The target is the CRISPR-associated endoribonuclease Cas2 from Chloroflexota.

Target sequence: MNDGRSFYVLAYDISDDRRRLKLARLMESLGVRVQGSVFEAYLTATELERLLRRCSKILKKEEDSLRIYRLCTACRENIRTEGKGKITPPPQVTVI

Starting nanobody, numbered sequentially along the chain: EVQLVESGGGLVQPGGSLRLSCAASGGEFDYFNIGWFRQAPGKEREFVAAIQQVLGRTAYADSVKGRFTISADNSKNTAYLQMNSLKPEDTAVYYCAKLSGEEWVDWGQGTLVTVSS

The predicted pose of the binder on its target:
């Protein structure tokens, strides 16, 4: 689908339990948890901006970090997993 | 645990309009992905519309596109289904539910909409 979505890997490091749980719930609403604090999602640029505005209300800049990697299709296809990890498949079914 | 309560159903003539409400308690409503479903007597429950609030995505069943609009009001913890140009075929009990992962959960008790002359 040419819907303007890109594949993102979102990784965070938050020590406070309350803020970490709140960010995790936000990430669960739009993506797939692939590690304890790592999510994958397909988002448009506008959707990423909305997500970041929500994240800024949760994160404490002096203590917390959030990294976001945008991967092209070829780069995503080259992600290597060891153990039981899986790569989130592209959305190809009914949206939401 | 989240509780959803539907309201706003009733009897309406064909071509009329009705707005359903899905009030939520117990959770952070502005993160919720809310869907509306309906079930006519003797038929399976079918998808009507959904809203993913964080990303601003909406989806509609083909049978209601252009006539129904889903929205949400975070100040009231409520999702709405505005139903216009109603047809007898829209007669059903309407349910709202919350999407958790890939499953629809926390179903409400339903509100009856009857479209009849």
């Amino acid at each position: 689908m040419n819907d303007g979505r890109s594949f993102y890997v979102l990784a965070y490091d938050i020590s406070d339990d309350r803020r970490r749980l709140k960010l995790a719930r936000l990430m669960e609403s739009l993506g797939v948890r692939v590690q304890g604090s790592v999510f994958e999602a397909y988002l448009t640029a506008t959707e990423l901006e909305r997500l970041l505005r929500r994240c800024s209300k949760i994160l404490k800049k002096e203590e917390d970090s959030l990294r976001i990697y945008r991967l092209c299709t070829a780069c995503r296809e080259n992600i290597r997993t060891e153990g039981k990890g899986k790569i989130t498949p592209p959305p190809q079914v009914t949206v939401i | 645990e989240v509780q959803l309560v539907e309201s706003g159903g009733g009897l309406v003539q064909p071509g009329g309009s009705l707005r359903l409400s899905c009030a939520a308690s117990g959770g952070e409503f502005d993160y919720f992905n809310i869907g509306w479903f309906r079930q006519a007597p003797g038929k399976e429950r079918e998808f009507v519309a959904a809203i993913q609030q964080v990303l601003g995505r909406t989806a509609y069943a083909d049978s209601v596109k252009g006539r129904f609009t889903i929205s949400a009001d975070n100040s009231k913890n409520t999702a709405y289904l505005q139903m216009n140009s109603l047809k007898p075929e829209d007669t059903a009990v309407y349910y709202c539910a919350k999407l958790s992962g890939e499953e629809w959960v926390d179903w409400g008790q339903g509100t009856l909409v009857t479209v009849s002359s």

All structures and binding outcomes here are predictions drawn from modelled interfaces, not measurements.

## Mutant 1: D30→N and Y31→N

Introducing D30→N and Y31→N into the binder's CDR1 reduced predicted binding. Neither this mutant nor the starting design settled into a reliable pose, so the loss could not be traced to contacts. The starting design remained the template, the design on which the next substitutions were made.

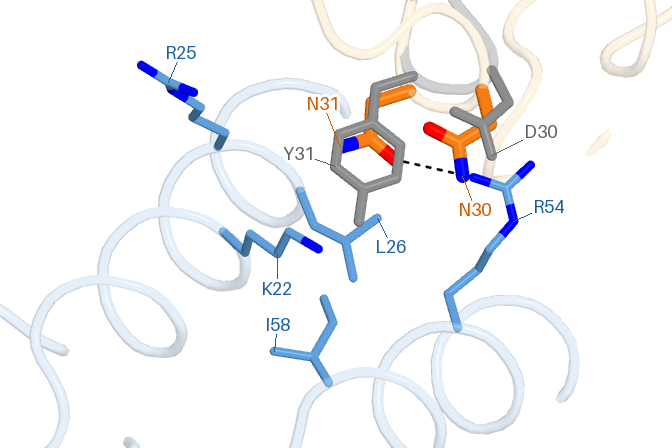
D30→N and Y31→N near target K22, R25, L26 and R54, with old side chains gray, new ones orange and target residues blue. The close-ups each come from a single predicted structure, whose polar contacts are dashed; the text goes by what most predictions agree on, which may be fewer bonds.

## Mutant 2: Y31→L and Q52→N

With Y31→L in CDR1 and Q52→N in CDR2, predicted binding improved. A credible pose emerged, in which binder L31 lay against target R25 and L26, while binder N52 hydrogen-bonded to the backbone of target S29 and touched target I96. Leucine plausibly suited this helix because arginine's long stem, like leucine itself, offers nonpolar surface. Both substitutions entered the template, their separate effects unknown.

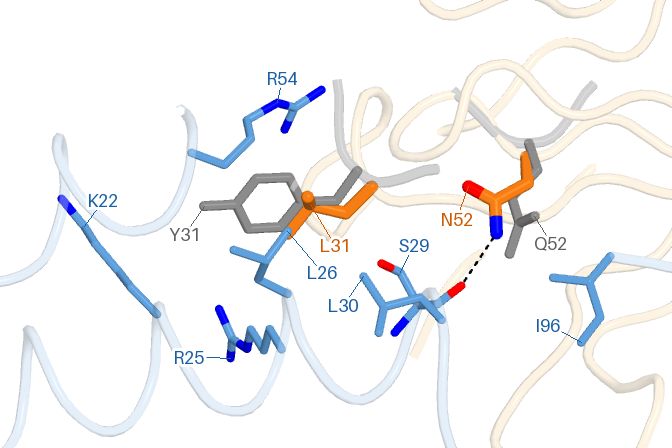
Y31→L and Q52→N with target R25, L26, S29 and I96.

## Mutant 3: A59→L and G101→R

The modelled interface improved again with A59→L in CDR2 and G101→R in CDR3. Binder A59 had only grazed target T94, whereas the longer leucine reached V93 and I96 in the target's hydrophobic C-terminal tail. Binder G101 had made no lasting contact, but arginine formed a salt bridge with target E28. Either change could have supplied the gain, and both were carried forward.

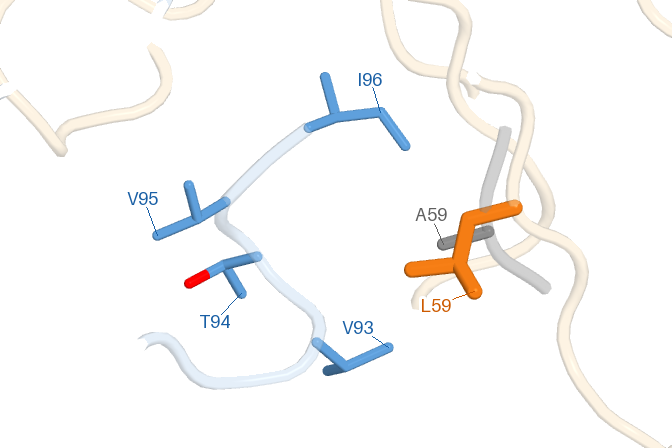
A59→L beside target V93, T94 and I96.

## Mutant 4: R57→I and E102→Q

R57→I in CDR2, paired with E102→Q in CDR3, was predicted to diminish binding sharply. The mutant had no dependable pose. In the template, binder R57 formed a salt bridge with target E47, hydrogen-bonded to the backbone of Y42, and rested against I96 and the like-charged R5. Binder E102 simply leaned on target V32. Isoleucine cannot reproduce arginine's polar interactions, making R57→I the likelier cause, though it was not tested alone. Neither substitution was kept.

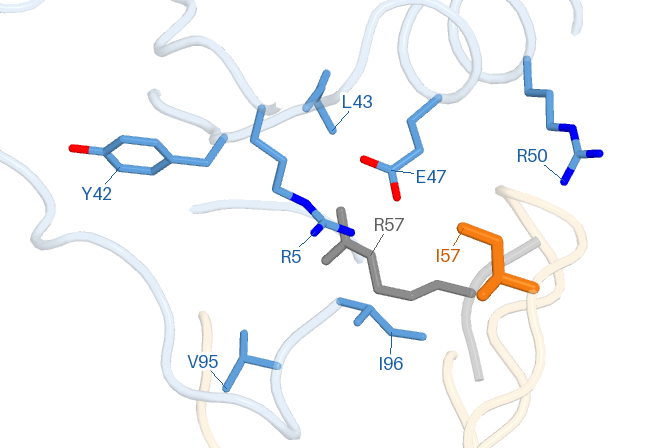
R57→I among target R5, Y42, E47 and I96.

## Mutant 5: R101→I

On its own, R101→I in CDR3 greatly reduced predicted binding. The salt bridge to target E28 was no longer possible, and the model could not place the binder reliably. Yet mutant 2 had docked with glycine here, so the missing charge was probably only part of the story; a branched, nonpolar side chain may itself have suited this spot poorly. The template kept R101.

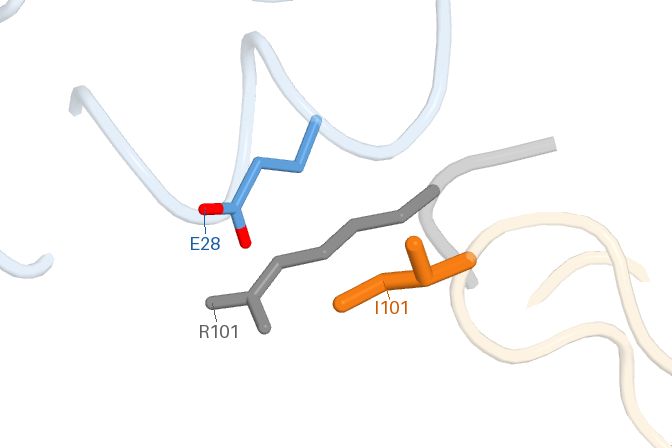
R101→I next to target E28.

## Mutant 6: N33→G, T58→S and R101→S

The combination of N33→G, T58→S and R101→S, one in each CDR, was expected to hurt binding. Binder N33 had hydrogen-bonded to the backbone of target S29 and contacted I96, whereas glycine merely brushed S29. Binder position 58 stayed at the fringe of target I96. Binder S101 traded the salt bridge with target E28 for a hydrogen bond between their backbones, and binder L59 picked up target T94. The pose therefore survived without arginine at 101, but the mutant was set aside.

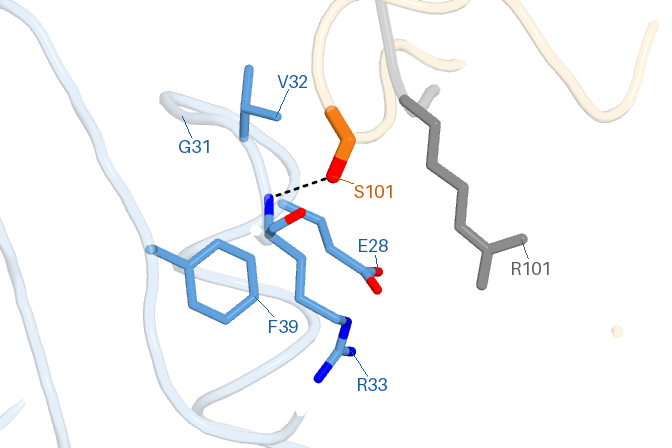
R101→S near target E28, G31 and V32.

## Mutant 7: E28→D and N33→Y

The modelled interface deteriorated badly with E28→D and N33→Y in CDR1. No trustworthy pose remained. In the template, the binder's own E28 formed a salt bridge with target R25, and binder N33 sat between target S29 and I96. Aspartate preserves the charge with less reach, whereas tyrosine adds a large ring, so crowding at 33 seemed the more plausible explanation. The template stayed as it was.

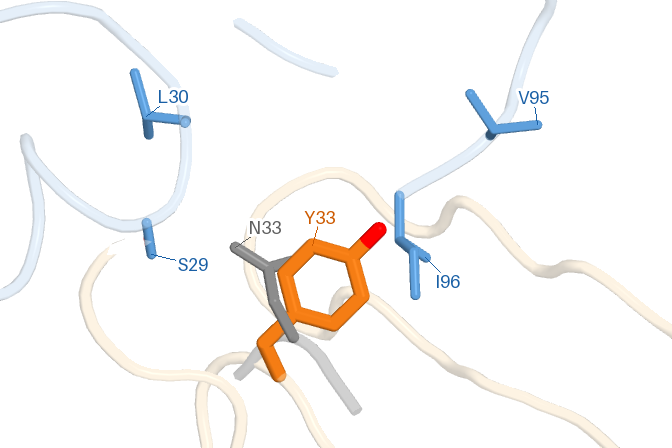
N33→Y beside target S29, L30 and I96.

## Mutant 8: F32→Y, N33→T and L59→M

Predicted binding fell when F32→Y and N33→T in CDR1 were joined by L59→M in CDR2. Neither aromatic residue at binder position 32 engaged the target steadily. Binder T33 lost the hydrogen bond to target S29, and binder M59 held target V93 but not I96. Binder N52 also slipped off target I96, and binder E102 off target V32. The loosening was too widespread to assign to one substitution, and none was retained.

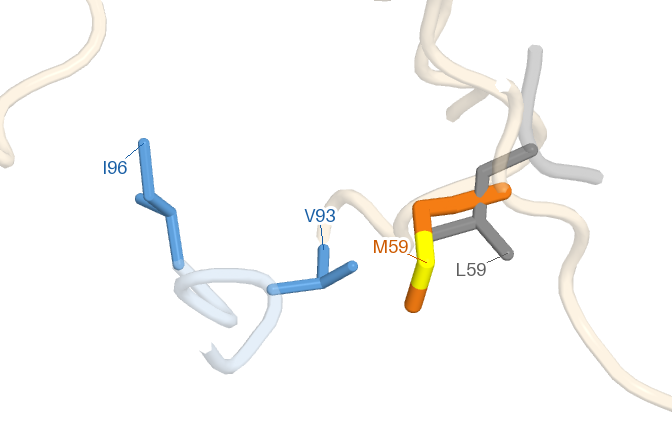
L59→M with target V93 and I96.

## Mutant 9: Q53→P

The single CDR2 substitution Q53→P was predicted to boost binding. Glutamine had only skimmed target R54, and proline made no persistent contact at all. The gains appeared in CDR1, where binder D30 now rested on target R54 and binder L31 on target K22, although binder E102 left target V32. Proline restricts the backbone, so it may have shaped CDR2 in a way that seated the neighbouring loop better. This mutant became the template.

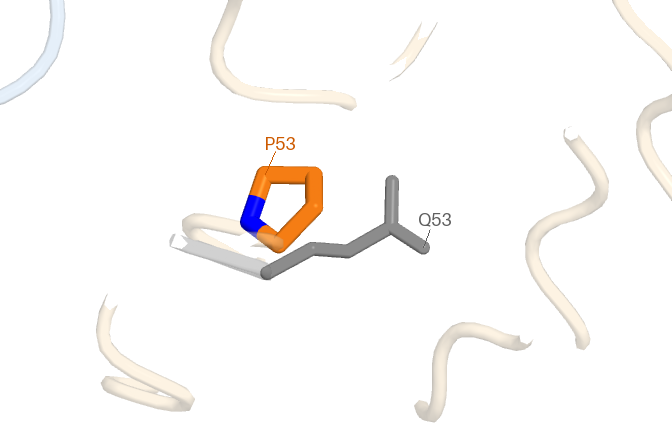
Q53→P, with no target residue close enough to be drawn.

## Mutant 10: F32→T and T58→K

F32→T in CDR1 together with T58→K in CDR2 lowered predicted binding. Binder F32 had lightly touched target R25 and S29, and binder T58 target I96; neither replacement held a contact. Binder L31 lost target K22, binder A50 lost target I96, and binder D30 exchanged packing on target R54 for a backbone hydrogen bond. New packing of binder E28 on target R25 and binder V54 on target L30 apparently did not compensate. The template was unchanged.

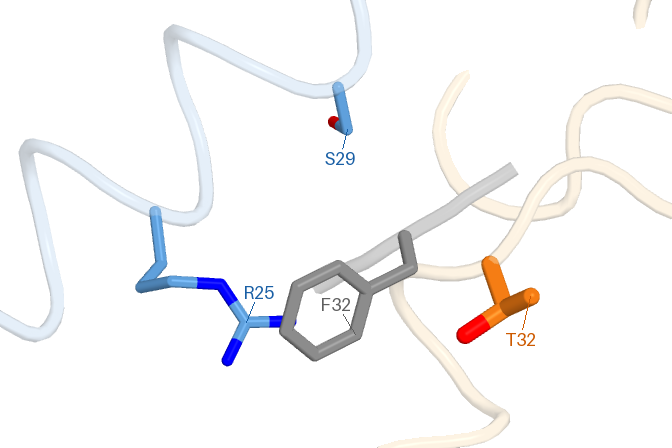
F32→T near target R25 and S29.

## Mutant 11: N52→Y and L55→P

Placing N52→Y and L55→P in CDR2 was expected to hurt binding severely. The binder lost its defined pose. Its N52 had hydrogen-bonded to both the side chain and backbone of target S29, while its L55 nestled against target L30, L43 and E47 and made a backbone hydrogen bond to R50. A bulky tyrosine could have disrupted the first site, and proline could have bent the loop away from the second. Both were discarded.

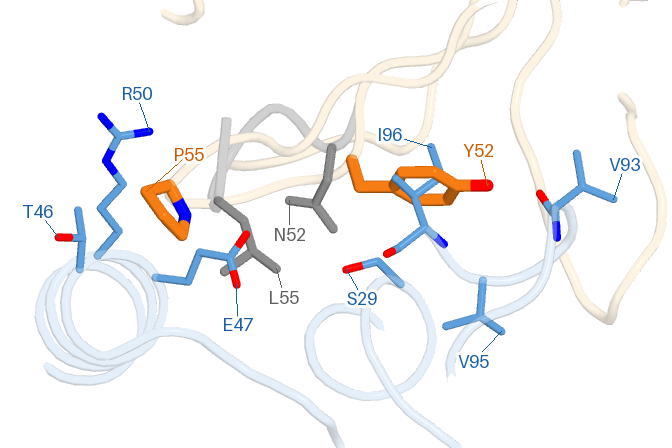
N52→Y and L55→P laid onto the template's pose, near target S29, E47, R50 and I96.

## Mutant 12: F32→Y, V54→T and G56→K

With F32→Y in CDR1 and V54→T and G56→K in CDR2, the modelled interface improved. Binder Y32 settled onto target R25, which phenylalanine had only brushed. Binder T54, similar in shape to valine, kept the contacts with target L26 and R54. Binder K56 lay along target R50, which glycine had scarcely reached, presumably using its hydrocarbon stem, since both are positive. All three joined the template. F32→Y had also appeared in the weaker mutant 8, so it was no guarantee of a gain.

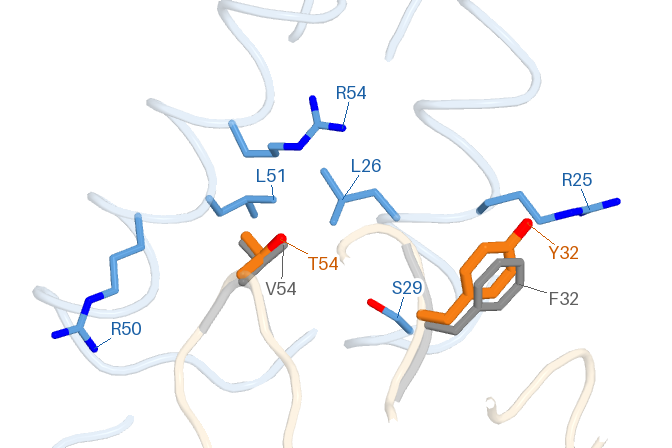
V54→T and F32→Y with target R25, L26, S29 and R54.

## Mutant 13: E28→D and L59→A

Predicted binding was essentially unchanged by E28→D in CDR1 and L59→A in CDR2. Binder E28 by now formed salt bridges with target K22 and R54, and aspartate preserved them. Binder A59 still contacted target I96, as leucine had, and binder R57 moved onto I96 too. Both positions thus seemed to tolerate a shorter side chain, which cast further suspicion on N33→Y in mutant 7. With no gain, the template was retained.

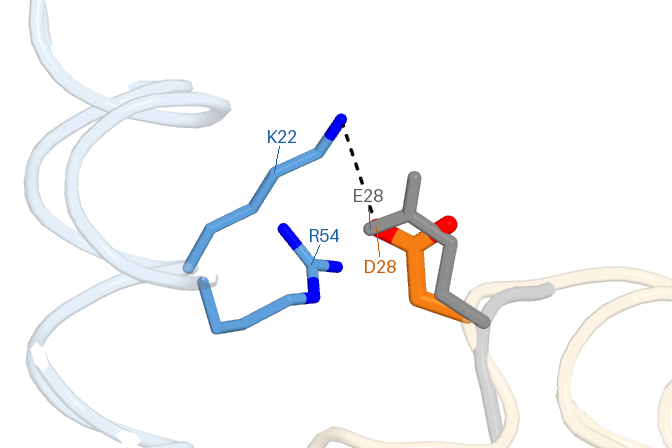
Binder E28→D facing target K22 and R54.

## Mutant 14: D30→Q and N33→S

The CDR1 pair D30→Q and N33→S cut predicted binding steeply. Binder Q30 still lay on target R54, but a neutral hydrogen bond replaced aspartate's salt bridge. Binder S33 kept the bond to the backbone of target S29, yet binder N52 lost its bond to that serine's side chain and binder A50 left target I96. Fresh contacts from binder Y32, R57 and R101 to target R25, R5 and E28, respectively, did not rescue it. The lost charge and the disturbance around target S29 may both have mattered, and neither substitution was adopted.

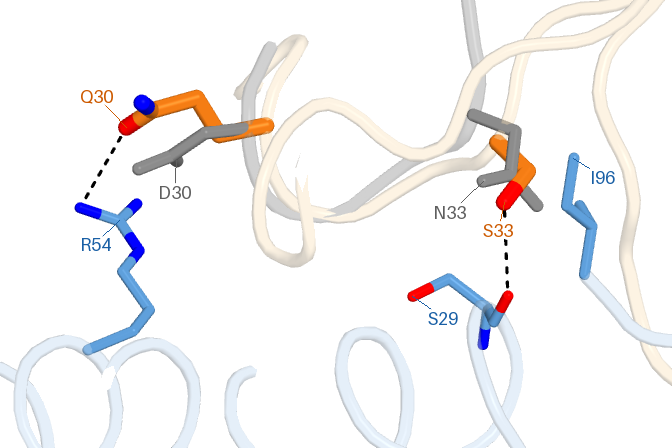
D30→Q and N33→S with target S29, R54 and I96.

## Mutant 15: L55→D and R101→L

L55→D in CDR2 with R101→L in CDR3 was predicted to diminish binding drastically. No convincing pose was found. Aspartate would have put a negative charge against target L30 and L43 and beside the acidic E47, a poor match on both counts. Binder R101 now sat near the like-charged target R25, without its earlier salt bridge, but mutant 5 suggested that a nonpolar replacement could still be costly. The template stood.

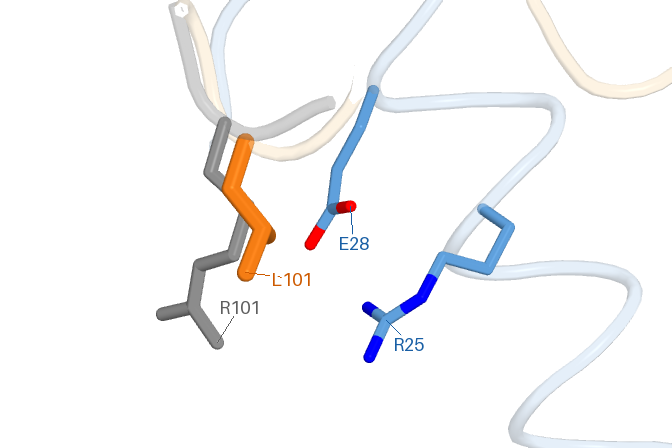
R101→L laid onto the template's pose, near target R25 and E28.

## Mutant 16: N33→H

N33→H alone in CDR1 made the modelled interface deteriorate markedly. Histidine made only glancing contact with target S29, losing asparagine's hydrogen bond to its backbone. Binder A50 again came off target I96, while binder R57 gained contact with target R5. Because serine had kept the hydrogen bond in a mutant that also fared poorly, asparagine's size and shape probably mattered as well. The substitution was not kept.

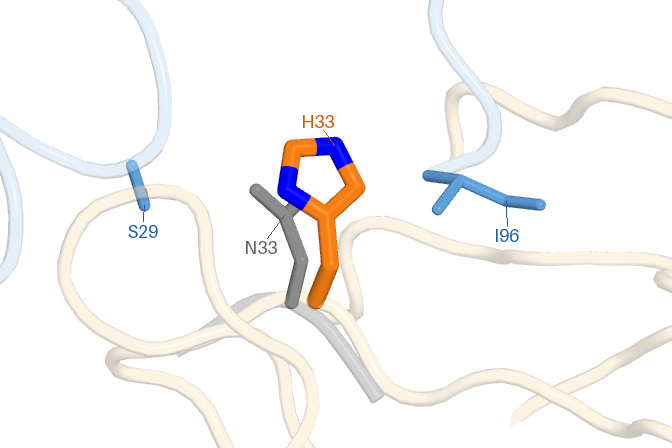
N33→H beside target S29 and I96.

## What the target favors

The best design was mutant 12, with a confidently modelled interface and far better predicted binding than the start. It carried Y31→L, F32→Y, Q52→N, Q53→P, V54→T, G56→K, A59→L and G101→R.

Final sequence: EVQLVESGGGLVQPGGSLRLSCAASGGEFDLYNIGWFRQAPGKEREFVAAINPTLKRTLYADSVKGRFTISADNSKNTAYLQMNSLKPEDTAVYYCAKLSREEWVDWGQGTLVTVSS

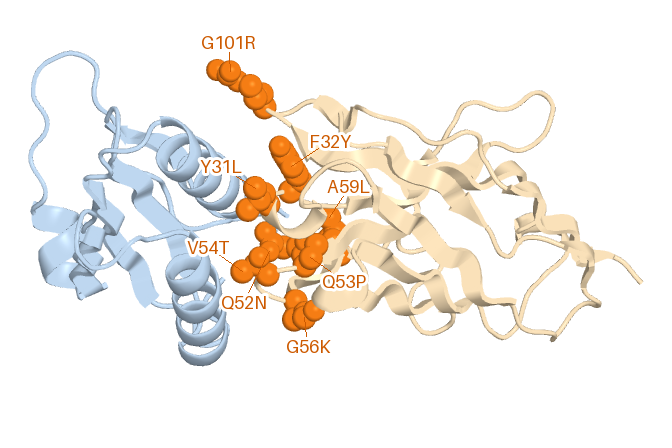
The final complex, with the target pale blue, the binder pale orange and the side chains that differ from the start as orange spheres.

The predictions favored an interface carried by CDR1 and CDR2. The target's basic helical face was matched by acidic binder residues: glutamate or aspartate at 28 for target K22 and R54, and aspartate at 30 for R54. Binder L31, Y32, T54 and K56 supplied packing along target K22, R25, L26, R50 and R54, while proline at binder position 53 seemed to help indirectly.

Target S29 was best served by the compact amides of binder N33 and N52. The patch at target L30 and L43 suited a hydrophobic leucine at binder position 55, and target E47 and the Y42 backbone suited the long, positive R57. Target I96 took nonpolar contact from binder A50 and from leucine or alanine at 59.

The predictions argued most directly against histidine at binder position 33, where every replacement accompanied a loss, and isoleucine at 101, where arginine remained the safest choice although its final contacts did not explain why. On evidence from combined substitutions only, they also disfavored tyrosine at 52, proline or aspartate at 55, and removing the charge at 30 or 57.